Biochemist: Which surface of the target, a DUF2241 domain-containing protein from Desulfonatronum thiosulfatophilum, does this 93-residue minibinder cover?

The target is: MNAETELQTLIATMKPSLHAQPYVFCSIDEVVFARLPFIPLGTFHEPEGVTIIATREQASDSGLEFDMSWACVTLEVRSSLMAVGFLALITARLARTGISVKPVSAFQHDQLFVPW

The starting binder is: DDLDEELEELKKLLKKLKMNLKSIDDVAKQMAKAADNEDNKEDKEKRRRIYFKILKAFADLIADFIDEVEKEIEEAEEKEEKKEKKDKKDKKN

Structural biologist: Two binder helices lie across a largely hydrophobic patch of target helices and strands. All structures and binding effects here are computed, not measured. Each variant makes swaps in the best binder so far, the baseline, and is compared with it.

Biochemist: What does N20Q/D43M/R47T/I54T do?

Structural biologist: In helix 1, N20 hydrogen-bonds to the target backbone at I11, A12 and M14. In helix 2, D43 has no steady partner, R47 rests on target W116, and I54 on target V73 and V114. The variant is predicted to bind worse and cannot be placed reliably. The threonines may cover too little hydrophobic surface, but no swap is isolated.

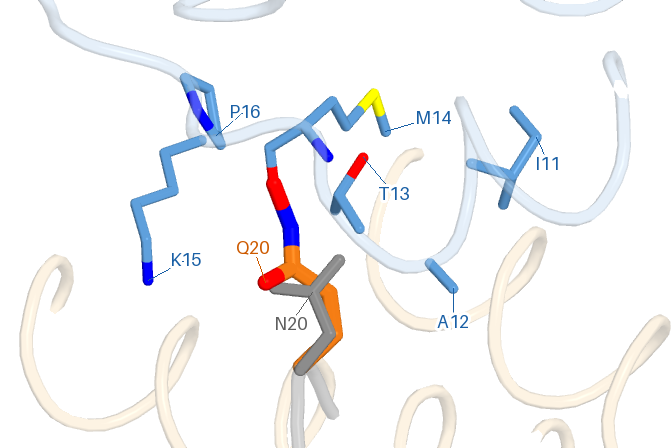
N20Q beside target I11, A12 and M14, with the old side chain gray, the new one orange and target residues blue. The close-ups each come from a single predicted structure, whose polar contacts are dashed; the discussion ignores those that don't recur across predictions.

Biochemist: And L17H/Y51R/L55V/D64A?

Structural biologist: L17 sits against target I11 and A12, Y51 meets target L18, L55 grazes target P16, and D64 forms a salt bridge with target R93. This scores far below the baseline, with no dependable pose. Making hydrophobic contacts polar while deleting a salt bridge probably removes too much.

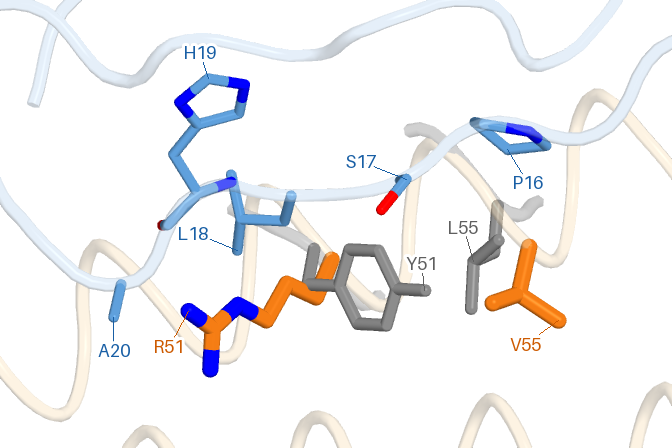
Y51R/L55V near target P16 and L18, with the variant laid onto the earlier pose.

Biochemist: How about I50M/F65T/V69S/E72Y, all in helix 2?

Structural biologist: F65 lies against target Q8, I11 and L89. I50 brushes target V114, P115 and W116, while V69 and E72 just reach target Q8. Predicted binding is worse, and the placement is too uncertain to show which swap is responsible.

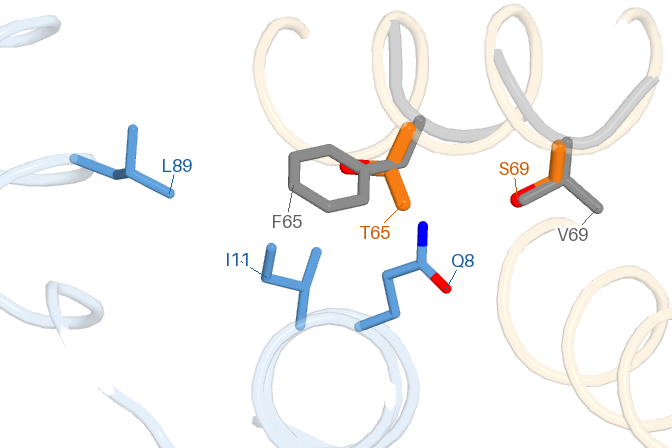
F65T/V69S with target Q8, I11 and L89.

Biochemist: What happens with L13P?

Structural biologist: L13, in helix 1, leans on target Q8. The variant is predicted to bind far worse, and no clear pose emerges. Proline lacks the backbone NH that helical hydrogen bonding needs, so it likely distorts the helix.

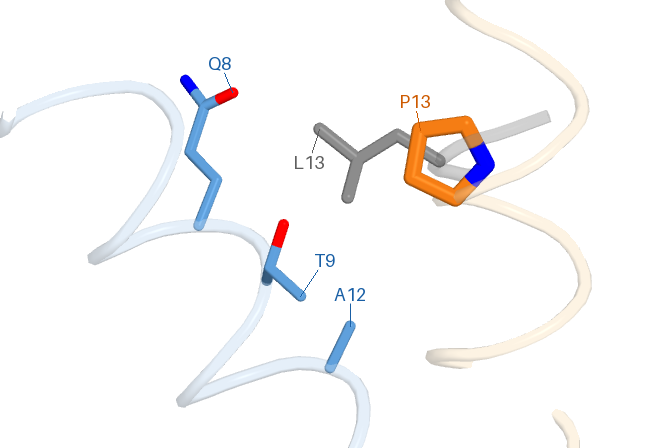
L13P near target Q8, T9 and A12.

Biochemist: And F65T by itself?

Structural biologist: That removes the ring lying against target Q8, I11 and L89. It scores above the starting design and becomes the baseline. T65 still meets target Q8 and I11, though not L89. A smaller side chain may fit more easily beside the polar glutamine. The earlier loss with this swap presumably involved its companions.

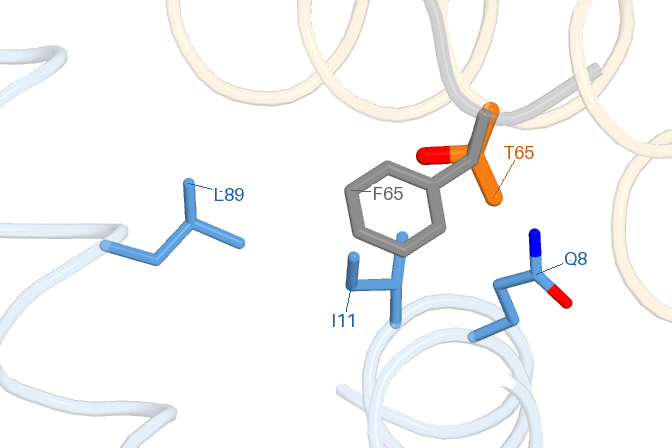
F65T beside target Q8, I11 and L89.

Biochemist: With T65 in place, what about E72D?

Structural biologist: E72 now hydrogen-bonds to target Q8, close to the like charge of target E4. Aspartate is predicted to bind worse. D72 has no steady contact, probably because it is one carbon too short for that hydrogen bond.

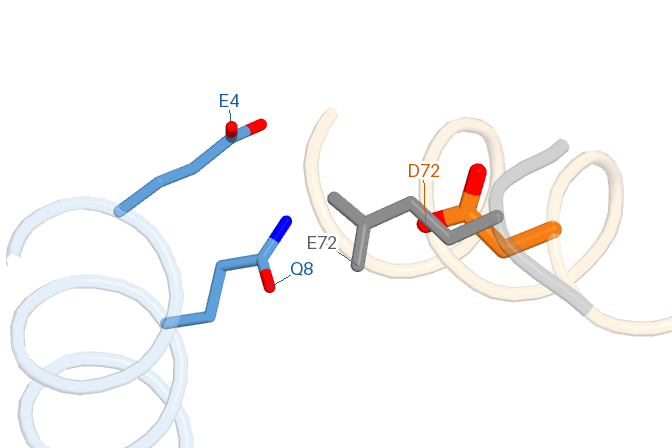
E72D with target E4 and Q8.

Biochemist: How does L13F/I50F/D64N/T65V fare?

Structural biologist: L13 touches target Q8, I50 now meets target A71 and W116, D64 pairs with target R93, and T65 contacts target Q8 and I11. The combination scores far below the baseline and has no trustworthy pose. Crowding by the rings or loss of the charge pair could contribute.

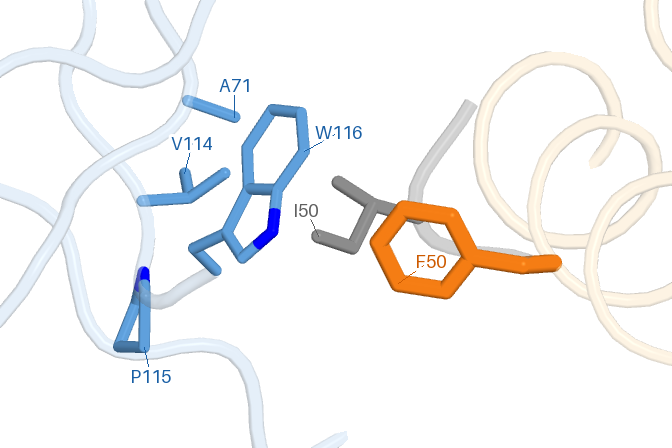
I50F near target A71 and W116, with the variant laid onto the earlier pose.

Biochemist: What about I62A?

Structural biologist: I62, in helix 2, rests against target M14. The variant is predicted to bind far worse. A62 only skims target I11, and binder N20 loses its hydrogen bond to the backbone of target A12. The branched side chain may both fill space and help hold helix 1 in position.

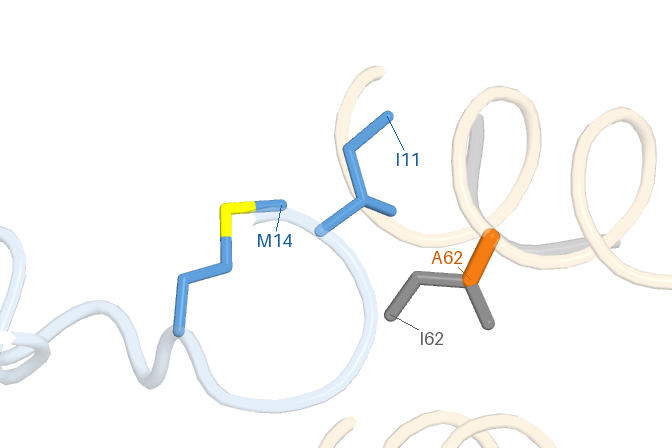
I62A with target I11 and M14.

Biochemist: And its neighbor, L61F?

Structural biologist: L61 nestles among target I11, M14, L89 and R93. Phenylalanine scores below the baseline. It keeps those partners and adds target I90, so the contacts don't explain the drop. The ring may fit less comfortably.

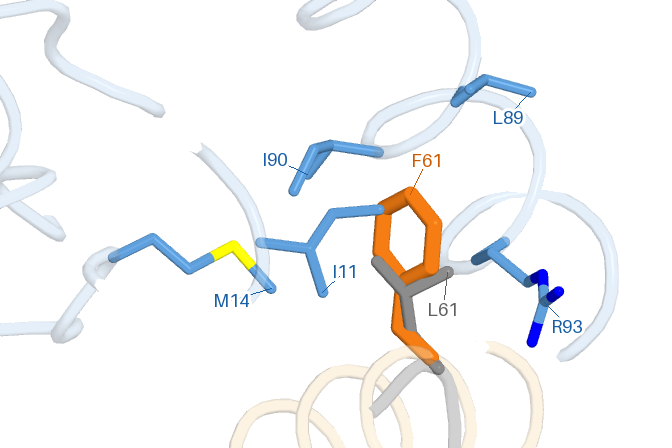
L61F among target I11, M14, L89, I90 and R93.

Biochemist: What comes of L17M/I50T/D64I/E68Y?

Structural biologist: L17 covers target I11 and A12, I50 meets target A71 and W116, and D64 bridges to target R93. E68 hydrogen-bonds to target Q8, near the acidic target E4. Predicted binding is far worse, with the pose unresolved. Isoleucine cannot keep the salt bridge, one possible cause among several.

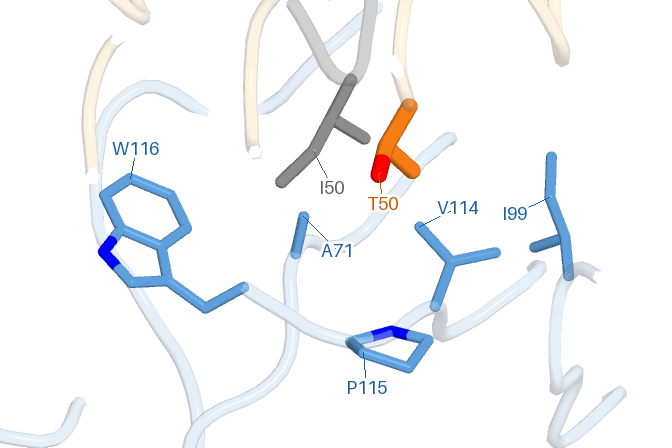
I50T near target A71, V114 and W116.

Biochemist: What does L55N do?

Structural biologist: L55, in helix 2, makes only glancing contact with target P16. The variant scores about level with the baseline and is not kept. N55 has no steady partner, suggesting that the leucine contributes little here.

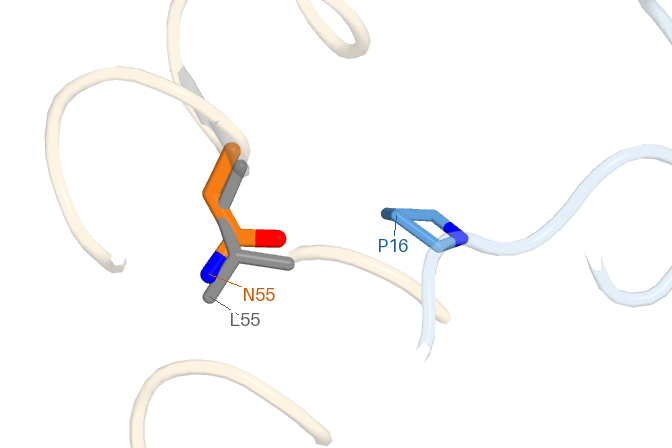
L55N beside target P16.

Biochemist: And L17Y?

Structural biologist: This replaces the helix 1 leucine lying on target I11 and A12. It is predicted to bind far worse, without a credible placement. That spot against the target helix probably suits a compact hydrophobic side chain more than a large ring with a polar tip.

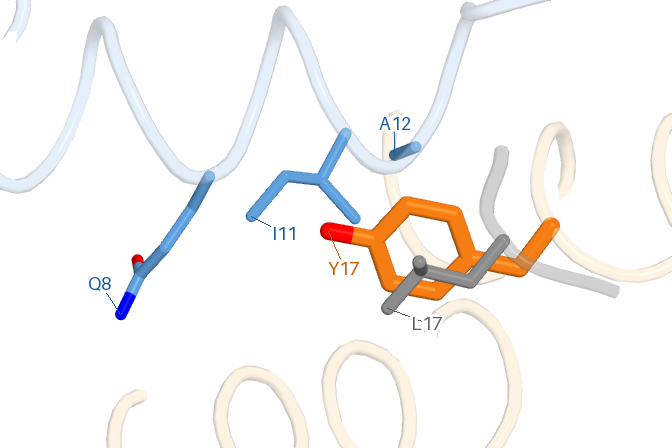
L17Y with target Q8, I11 and A12.

Biochemist: How about V27L?

Structural biologist: V27, further along helix 1, has no steady contact with the target. Leucine scores above the baseline and is carried forward with T65. L27 reaches target P16 and S17, likely thanks to its extra length. Binder Q30 and K53 gain hydrogen bonds to the target backbone at L18 and T97, respectively, while binder Y51 leaves target L18 and binder I54 leaves target V73, so a shift in seating may contribute.

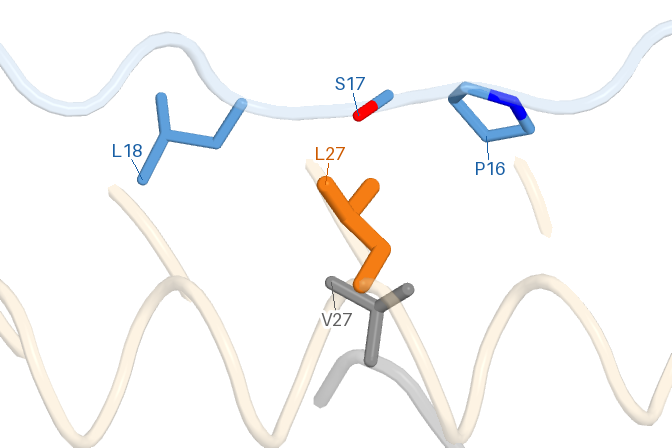
V27L near target P16, S17 and L18, with the old binder laid onto the new pose.

Biochemist: From there, what about Q30S/A32N/I54L/E72Q?

Structural biologist: Q30 has that backbone bond to target L18, A32 has no steady partner, I54 touches target L94 and V114, and E72 bonds to target Q8 near target E4. Predicted binding is about unchanged, so the baseline stays. S30 still touches target L18 without the hydrogen bond, L54 keeps the same partners, and Q72 bonds to target E4 and Q8. Gains and losses may cancel.

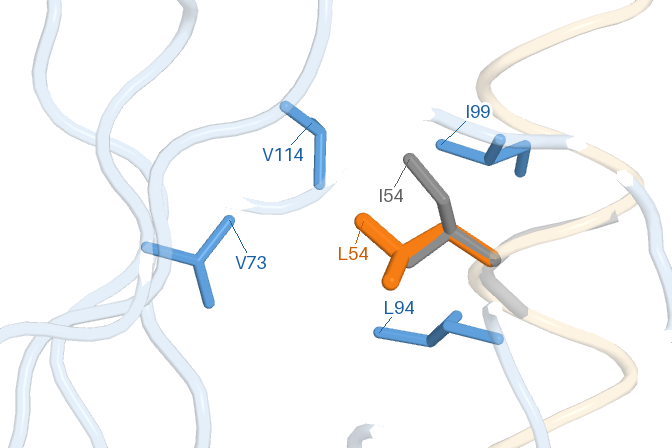
I54L among target V73, L94, I99 and V114.

Biochemist: And L17M/K53Y/L61A/V69E?

Structural biologist: L17 contacts target I11 and A12, K53 target T97 and I99, and L61 target I11 and R93, while V69 grazes target Q8. This scores far below the baseline, and its position is uncertain. Changing both leucines around target I11 may undermine the hydrophobic center, though the other swaps could matter too.

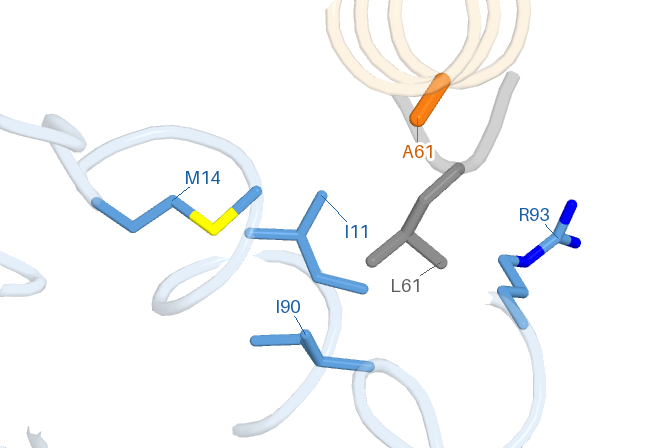
L61A near target I11 and R93, with the variant laid onto the earlier pose.

Biochemist: What happens with I24M/L27K/I50V/Y51L?

Structural biologist: I24 and L27 share target P16, and L27 also meets target S17. I50 and Y51 lightly touch the area around target P115. The variant scores about the same and is set aside. M24 keeps target P16 and K27 disengages, while V50 and L51 reach target L18. Binder D43 gains target R56 and W116, but binder Q30 and K53 lose their bonds to the target backbone, plausibly an even trade.

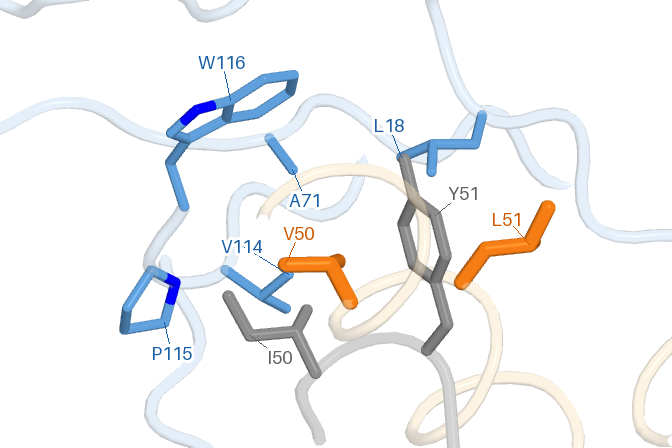
I50V/Y51L near target L18 and W116, with the old binder laid onto the new pose.

Biochemist: What about K16R?

Structural biologist: K16, in helix 1, brushes target A12 and T13. Arginine is predicted to bind about equally well, leaving the baseline in place. R16 only skims target T9 and A12, so the same charge apparently remains peripheral.

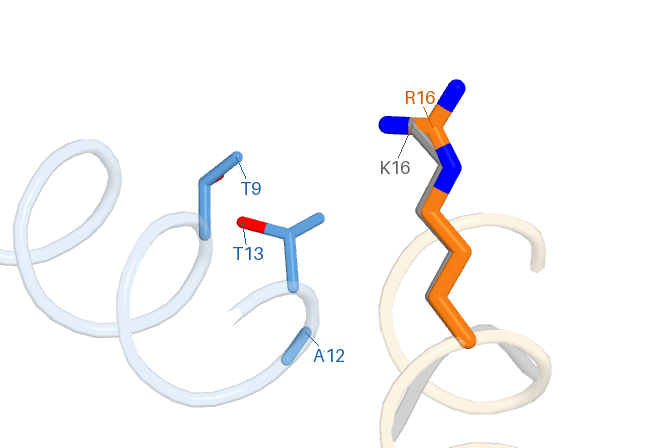
K16R beside target T9, A12 and T13.

Biochemist: And L17E?

Structural biologist: L17 still rests on target I11 and A12. Glutamate scores far below the baseline. E17 makes no steady contact, binder L13 loses target Q8, and binder N20 loses target A12, although binder S23 gains a backbone bond to target M14. Burying a charge against nonpolar side chains is costly, which likely displaces this stretch of helix.

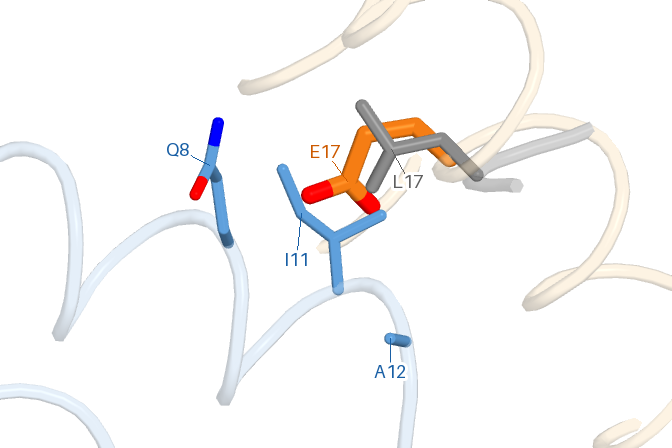
L17E with target Q8, I11 and A12.

Biochemist: How does K16A/M19A/N20Q/E72Q fare?

Structural biologist: K16 grazes target A12 and T13, and M19 has no steady partner. N20 bonds to the target backbone at I11, A12 and M14, and E72 bonds to target Q8 near target E4. The variant is predicted to bind better and becomes the baseline.

Q20 keeps the bonds to target I11 and M14, Q72 hydrogen-bonds to target E4, and the alanines make little or no contact. Binder D43 gains a salt bridge with target R56 and a hydrogen bond to target W116, while binder L27 leaves target P16 and S17 and binder Q30 loses its backbone bond. Relieving repulsion near target E4 may help, but no swap can take the credit: E72Q also appears in a level variant, and N20Q in a lower-scoring one.

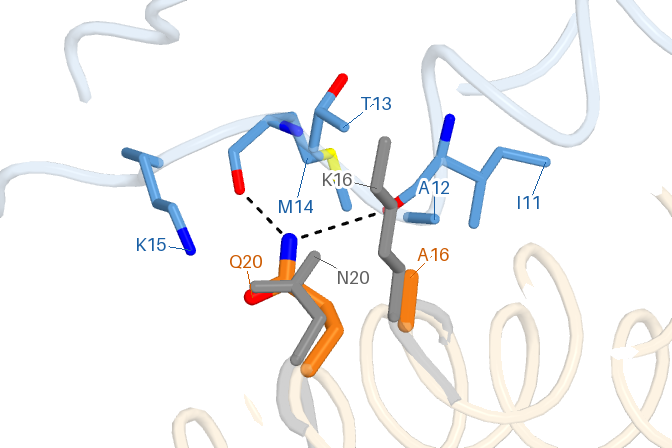
N20Q/K16A near target I11, A12, T13 and M14.

Biochemist: Which design is best overall?

Structural biologist: The one carrying K16A/M19A/N20Q/V27L/F65T/E72Q. It is predicted to bind far better than the start, with a confidently modelled interface.

Its sequence is: DDLDEELEELKKLLKALKAQLKSIDDLAKQMAKAADNEDNKEDKEKRRRIYFKILKAFADLIADTIDEVEKQIEEAEEKEEKKEKKDKKDKKN

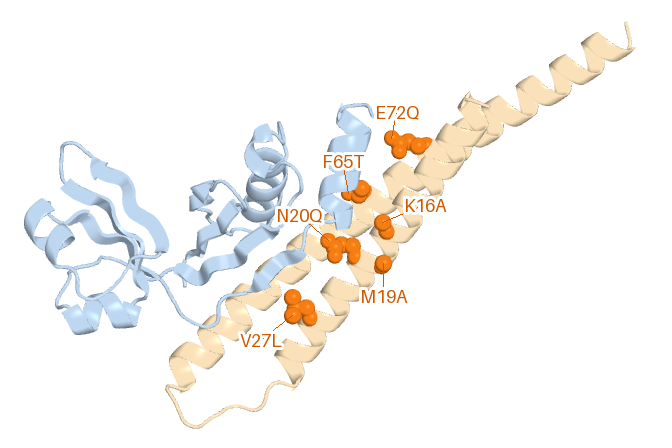
The whole final complex, with the target pale blue, the binder pale orange and side chains that differ from the start as orange spheres.

Biochemist: So what does this target want from a binder?

Structural biologist: The predictions favor medium-sized aliphatic side chains around target I11, A12 and M14, supplied by leucine at binder positions 17 and 61 and supported by isoleucine at 62. Binder I54 and F58 extend the hydrophobic cover onto the target's strands, binder Q20 bonds to the target backbone, and binder D64 pairs with target R93, though none of these is tested alone. Toward the edges, the favored binder residues are leucine at 27, threonine over phenylalanine at 65, and a polar side chain at 72 long enough to reach target E4 or Q8.

In the binder, the predictions argue against proline at 13, tyrosine or glutamate at 17, phenylalanine at 61, and shortening the side chains at 62 or 72.